The target is the ribonuclease P protein component from Proteinivorax: MANFLPLKKDSEFRHIYKVGFSKATKHLVVYCIKNDDNNRLPRIGFVASKKIGNAVVRNRYRRLMKEALKTVNEFSGYDLIVLARPRIVKADFKTICKDVNFLLKRQNIFR

The starting antibody Fv, numbered sequentially along each chain, is: VH: EVKLQESGPSLVKPSQTLSLTCSVTGDSVKSGGWSWIRQFPGNRLEYMGFVSDDGDTDYNPSLKSRISITRDTSKNQYYLDLNSVTTEDTAVYYCANYQLSYWGQGTTVTVSS VL: DIELTQSPATLSVTPGNSVSISCRASQSIPDLFGIYKFFWYQQKSHESPRLLIKYGTELQSGIPSRFSGSGSGTDFTLSINSVETEDLAVYFCQQSYLDLRTFGGGTKLEIK

Predicted complex (target, then binder):
């Protein structure tokens, strides 16, 4: 079960979005960047744009993506952005968990 | 300053494997992501795929059964293998970094009998 | 996949005049964190592409300020103020928003 810290600064989000490697499902995208410190927790940002819905809807799907990420195997050495795509509103929690796990495996974050 | 240079054969016969090398100087192949792009006669550019800083790959779906991108971090090189080529694979092949901000000079590969 | 359609295919201009090149995306490209994953390249004859504009509007280091990028959503524009003879080239748009990166078909800028 993964533990992580939030991304907080706009500059951290912009950096990962600019230079991070990304892969997508129809519901979400993961951007990842390698960090050099296996002794610190990963920092992860969860993003839902206005295309997802109003503030209540956006908060709901940010929380669902955060909870889904907690269900994956523990990892280190990466910082992430997890971005909701508009179709995420058609997905249940099990689908979101499946997508998060699939993308982290595809990006070699864990096996 | 990052520099990339393609090398490999300029002529390949149909059904063979096209194999190209990109030599990288001014940066470590291990620390970044690296791409292959090709340009067909008539100028059309096609992104072929990349290898990431931890060796993960992602390929253009139109090529996924034929393409392999690999690297050798000790030589600071990465490679393109494209299997079962046809004359439609005739193009200028470029290596570039993941962000597509540094490009090699390009190498022309002709697929012909 | 996001298809990029450039127009015009060819553009002829007298030095000193200004031009604009259009690129239309088949799907909306969002502005996230103040960034569009949208890029413009210049390719002179017998050369590799050269990055001009990154992230929709940012001028790449070493590129003259007469080049600028603008646009949002599905419509993006490269502008060249006071075109110079050295600007003879083919110009390409490129998007990296989704996994598969795609390029526009190119716009050839000819100098009168």
């Amino acid at each position: 079960m993964a533990n992580f810290l939030p991304l907080k600064k706009d500059s951290e989000f912009r950096h990962i979005y600019k230079v991070g490697f990304s892969k997508a499902t129809k519901h979400l995208v993961v951007y990842c960047i390698k960090n050099d410190d296996n002794n610190r927790l990963p920092r992860i940002g969860f993003v839902a744009s206005k295309k997802i819905g109003n503030a209540v809807v956006r908060n709901r799907y940010r929380r669902l993506m955060k909870e889904a990420l907690k269900t994956v195997n523990e990892f280190s050495g990466y910082d992430l952005i997890v971005l909701a795509r508009p179709r995420i509103v058609k997905a249940d929690f099990k689908t979101i968990c499946k997508d998060v796990n699939f993308l982290l495996k595809r990006q070699n974050i864990f096996r | 300053e990052v520099k990339l240079q393609e090398s490999g054969p300029s002529l390949v016969k149909p059904s063979q494997t096209l194999s190209l090398t990109c030599s990288v100087t001014g940066d470590s192949v291990k620390s970044g992501g690296w791409s292959w792009i090709r340009q067909f006669p008539g100028n059309r550019l096609e992104y072929m795929g990349f290898v990431s800083d931890d060796g993960d790959t992602d390929y253009n779906p139109s090529l996924k059964s034929r393409i392999s991108i690999t690297r050798d971090t000790s030589k600071n090189q990465y490679y393109l293998d494209l299997n079962s080529v046809t004359t439609e694979d005739t193009a200028v092949y470029y290596c570039a970094n993941y962000q597509l901000s540094y490009w090699g000079q390009g190498t022309t590969v002709t697929v012909s009998s | 996949d996001i298809e990029l359609t450039q127009s015009p295919a060819t553009l002829s201009v007298t030095p000193g005049n200004s031009v604009s090149i259009s690129c239309r995306a088949s799907q909306s490209i969002p502005d996230l964190f103040g960034i569009y994953k949208f890029f413009w390249y210049q390719q002179k004859s017998h050369e590799s592409p050269r990055l001009l504009i990154k992230y929709g509007t940012e001028l790449q280091s070493g590129i003259p300020s007469r080049f600028s990028g603008s646009g949002s959503g599905t419509d993006f524009t490269l502008s060249i103020n006071s075109v110079e003879t050295e600007d003879l080239a083919v110009y390409f748009c490129q998007q990296s928003y989704l996994d598969l990166r795609t390029f526009g078909g190119g716009t050839k800028l000819e100098i009168k």

All structures and binding outcomes here come from computation, not from experiment.

## Trial 1: light-chain 55 and 98

Introducing light-chain Y to D at position 55 and L to Q at position 98 lowers predicted affinity relative to the template, the best design so far. D55 replaces packing on target K18 with a salt bridge, and Q98 hydrogen-bonds to target R85. However, light-chain K54 now lies near the like-charged K18, and light-chain F33 loses target I81. These costs may outweigh the new bonds.

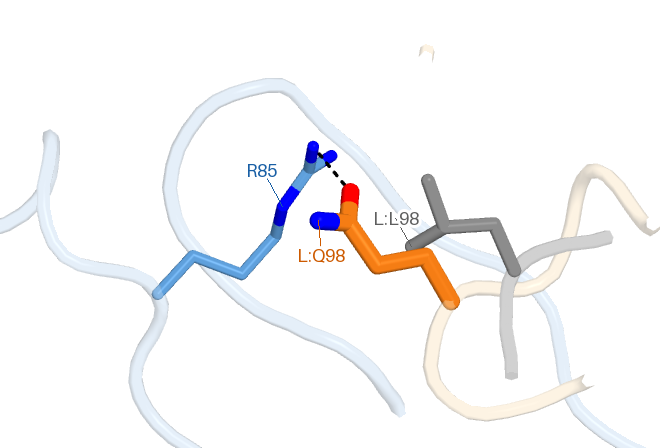
Light-chain L to Q at position 98 beside target R85, with the old side chain gray, the new one orange and target residues blue. Only one of the repeated predictions is pictured each time, with dashes for its possible hydrogen bonds; the text follows the consensus of the predictions, so the two can differ.

## Trial 2: heavy-chain 54

Heavy-chain D to G at position 54 appears to boost computed binding. The aspartate hydrogen-bonds to target Y78, whereas glycine only grazes it, so the contacts do not explain the gain. This design becomes the template.

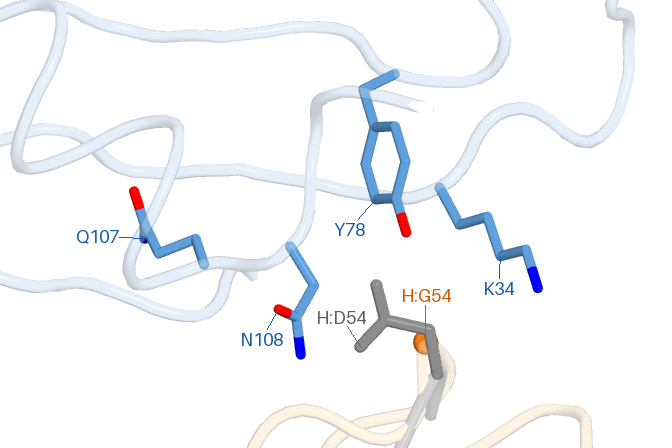
Heavy-chain D to G at position 54, with target K34, Y78, Q107 and N108.

## Trial 3: heavy-chain 56 and 57

With heavy-chain D to S at position 56 and T to P at position 57, predicted binding about matches the template's. S56 exchanges a salt bridge to target K23 for hydrogen bonds to K23 and the target R106 backbone, while the P57 backbone also bonds to K23. The exchange seems even, and neither swap is kept.

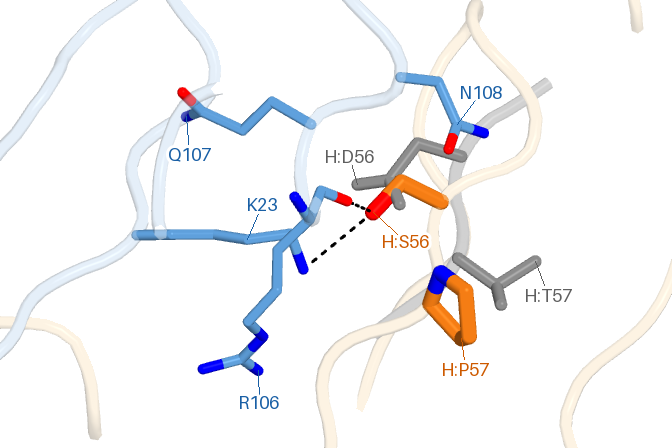
Heavy-chain D to S at position 56 and T to P at position 57, with target K23, R106, Q107 and N108.

## Trial 4: light-chain 28 and 97

The forecast for light-chain S to A at position 28 and Y to F at position 97 is no real difference in affinity. Either residue at 28 only brushes target K51. F97 gains packing on target L83 and a backbone hydrogen bond to target Y31, without evident benefit. The template stays.

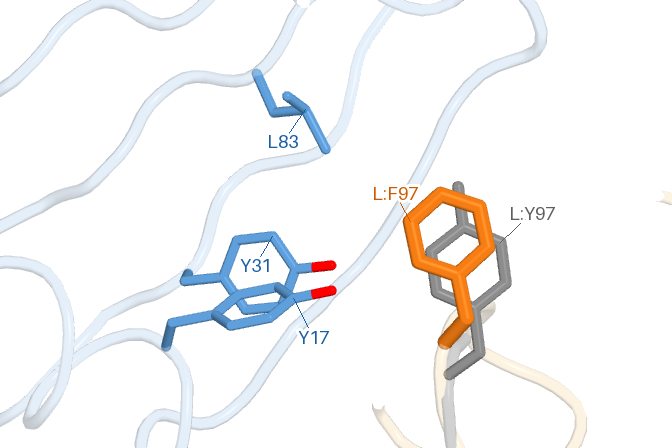
Light-chain Y to F at position 97, with target Y17, Y31 and L83.

## Trial 5: light-chain 33 and 55

Introducing light-chain F to Y at position 33 and Y to Q at position 55 decreases predicted affinity. F33 nestles among target F13, R14, Y17, V47 and I81. Y33 keeps only the first two, perhaps because its hydroxyl suits this largely nonpolar patch poorly. Q55 still packs on target K18, but salt bridges from light-chain E58 to K18 and heavy-chain D56 to target K23 vanish. Despite new contacts elsewhere, the pair is dropped.

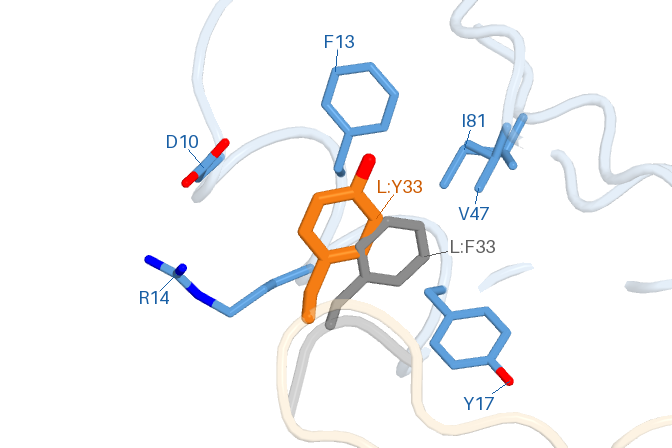
Light-chain F to Y at position 33, with target F13, R14, Y17, V47 and I81.

## Trial 6: heavy-chain 98 and light-chain 32

Heavy-chain Y to H at position 98 and light-chain L to I at position 32 together improve modelled binding. H98 still lies against target F21, and its smaller, polar ring adds a hydrogen bond to the target G20 backbone. I32, like leucine, contacts target Y17 and L83. Light-chain L98 also gains target V29, and light-chain D99 bonds to the target S22 backbone. Both swaps join the template, though their contributions cannot be separated.

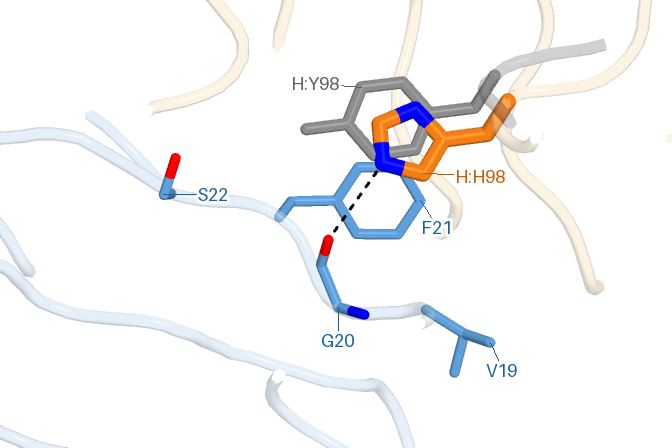
Heavy-chain Y to H at position 98, with target V19, G20, F21 and S22.

## Trial 7: light-chain 98

With light-chain L to Q at position 98 alone, predicted binding is weaker than the template's. Glutamine again reaches target R85, but gives up leucine's packing on target V29 and its backbone hydrogen bond to target S22. Neighboring D99 loses its S22 bonds too. Leucine, which stays, may help seat this loop against the target strands.

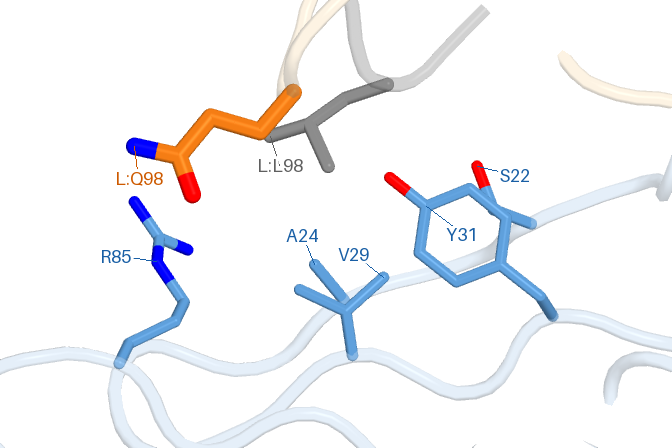
Light-chain L to Q at position 98, with target S22, A24, V29, Y31 and R85.

## Trial 8: heavy-chain 54 and 56

Heavy-chain G to E at position 54 with D to N at position 56 is predicted to cost affinity. E54 gains a salt bridge to target K34 and a hydrogen bond to target Y78, and N56 bonds to target N108. Against that, heavy-chain 56 and D58 both lose salt bridges to target K23, and heavy-chain H98 loses its bond to target G20. The trade appears unfavorable and is discarded.

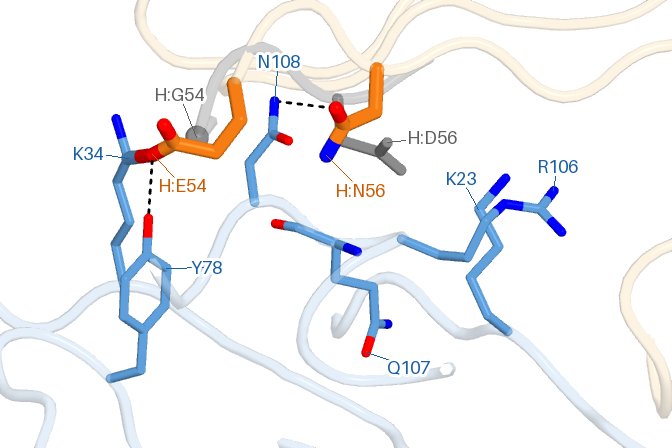
Heavy-chain G to E at position 54 and D to N at position 56, with target K23, K34, Y78 and N108.

## Trial 9: light-chain 35 and 98

Introducing light-chain I to S at position 35 and L to A at position 98 reduces computed affinity. S35 only skims target R14, Y17 and K18, where isoleucine fits closely, and A98 loses the hold on target S22 and V29. New hydrogen bonds elsewhere apparently cannot replace the lost nonpolar bulk, so the template stands.

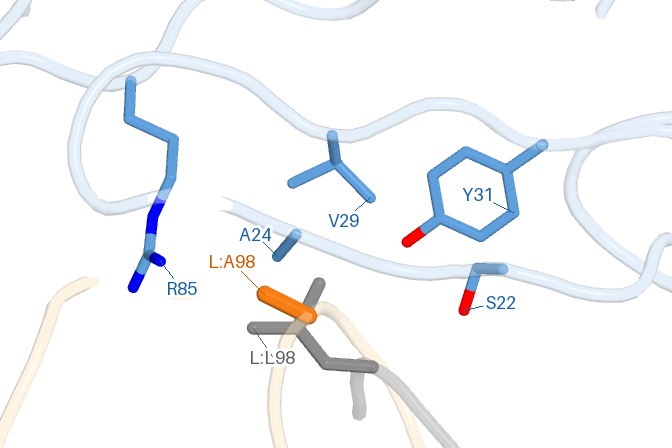
Light-chain L to A at position 98, with target S22, A24, V29, Y31 and R85.

## Trial 10: heavy-chain 56 and 99

Heavy-chain D to S at position 56 with Q to L at position 99 appears to strengthen predicted binding. S56 gives up the salt bridge to target K23 and rests on target Q107 and N108. L99, like glutamine, contacts target V19, but is a better nonpolar match. The heavy-chain G54 backbone also bonds to N108, and light-chain L98 gains target A24. Neither swap is tested alone, and both enter the template.

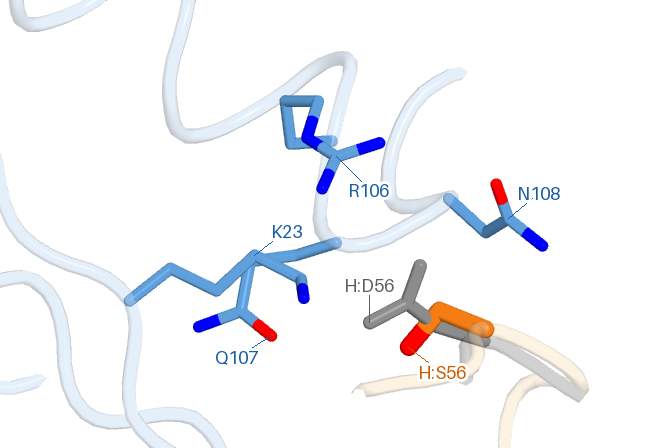
Heavy-chain D to S at position 56, with target K23, R106, Q107 and N108.

## Trial 11: light-chain 35 and 37

With light-chain I to P at position 35 and K to R at position 37, modelled binding is far weaker than the template's. P35 loses target R14. R37 gains target G20 and Y31 but leaves K18, while light-chain L98 slips off target A24 and V29. Proline's rigidity or arginine's bulk may reposition the light-chain loops. Neither swap is retained.

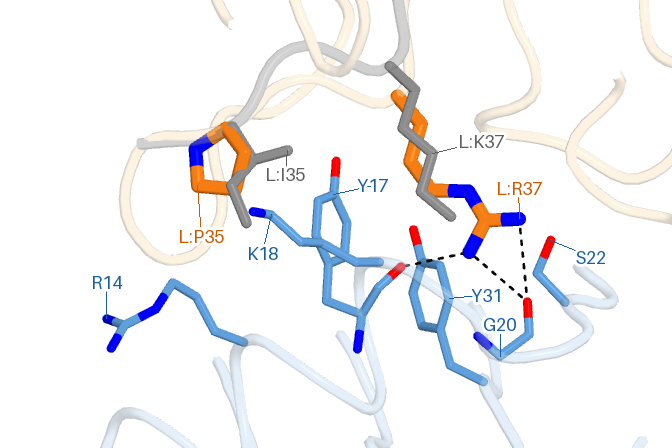
Light-chain I to P at position 35 and K to R at position 37, with target R14, Y17, K18, G20 and Y31.

## Trial 12: heavy-chain 33

The prediction for heavy-chain G to F at position 33 is a loss of affinity. The new ring packs on target F21, which glycine hardly reaches, but heavy-chain D53 loses F21 and heavy-chain S56 loses target Q107 and N108. The ring probably crowds the adjacent loop, and glycine stays.

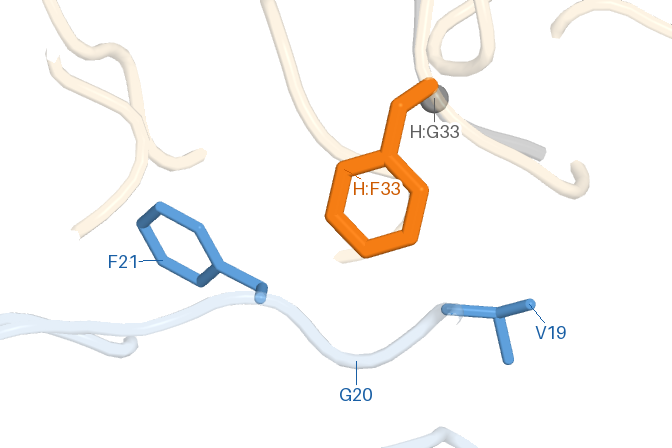
Heavy-chain G to F at position 33, with target V19, G20 and F21.

## Trial 13: light-chain 55

Introducing light-chain Y to K at position 55 sharply decreases predicted affinity. Tyrosine lies along target K18 and hydrogen-bonds to its backbone. Lysine loses that bond and puts a positive charge beside K18, whose salt bridge to light-chain E58 disappears. Repulsion likely contributes, and the template is unchanged.

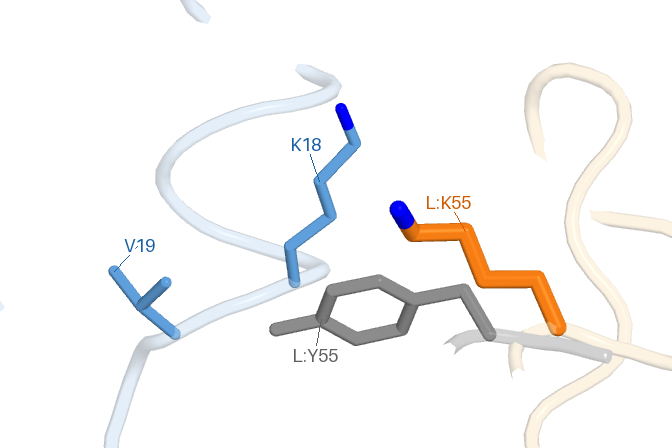
Light-chain Y to K at position 55, with target K18 and V19.

## Trial 14: heavy-chain 99 and light-chain 55

Heavy-chain L to R at position 99 with light-chain Y to R at position 55 severely compromises computed binding. R99 still contacts target V19, while R55 repeats lysine's like-charge approach to target K18, and the light-chain E58 salt bridge again breaks. Repulsion is plausible here too, though R99 may share the blame. Both are discarded.

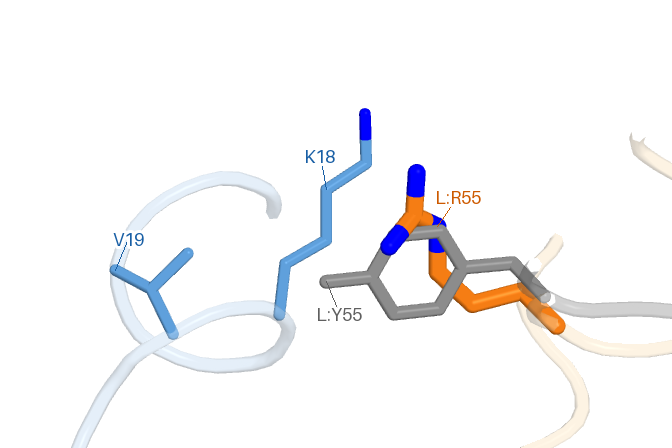
Light-chain Y to R at position 55, with target K18 and V19.

## Trial 15: light-chain 33

With light-chain F to M at position 33, predicted binding is about the same as the template's. Methionine keeps target F13, R14 and Y17 but misses V47 and I81, suggesting that a flexible nonpolar side chain can substitute for the ring. The swap is not carried forward.

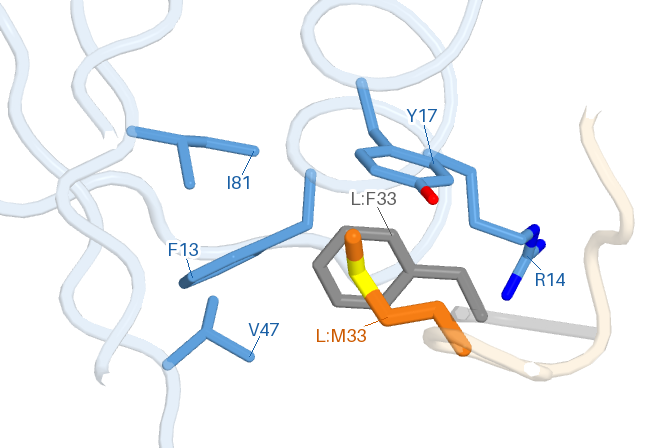
Light-chain F to M at position 33, with target F13, R14, Y17, V47 and I81.

## What the predictions favor

The best design comes from trial 10 and is predicted to bind far better than the start, with a confidently modelled interface. It carries heavy-chain G54, S56, H98 and L99, and light-chain I32: VH: EVKLQESGPSLVKPSQTLSLTCSVTGDSVKSGGWSWIRQFPGNRLEYMGFVSDGGSTDYNPSLKSRISITRDTSKNQYYLDLNSVTTEDTAVYYCANHLLSYWGQGTTVTVSS VL: DIELTQSPATLSVTPGNSVSISCRASQSIPDIFGIYKFFWYQQKSHESPRLLIKYGTELQSGIPSRFSGSGSGTDFTLSINSVETEDLAVYFCQQSYLDLRTFGGGTKLEIK

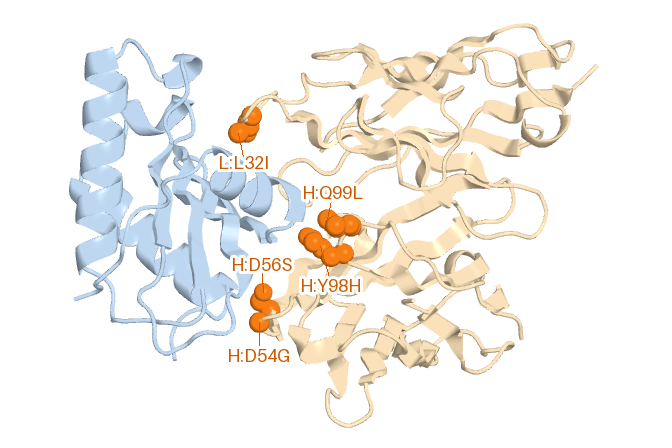
The final complex, with the target pale blue, the binder pale orange and side chains that differ from the start as orange spheres.

On the light chain, the predictions favor nonpolar side chains at 32, 33 and 35 around target Y17, with phenylalanine or methionine at 33, and leucine at 98 against target A24 and V29. Target K18 is best served by light-chain Y55, K37 and the acidic E58.

On the heavy chain, they favor F50, S52, D53 and H98 around target F21, leucine at 99 against target V19, and D58 paired with target K23. Glycine is preferred at 33 and 54, and serine fits at 56.

The predictions argue against positive charge at light-chain 55, bulk at heavy-chain 33, and designs that shrink light-chain 35 and 98. A new salt bridge or hydrogen bond is no assurance of progress, especially when established contacts are lost to make it.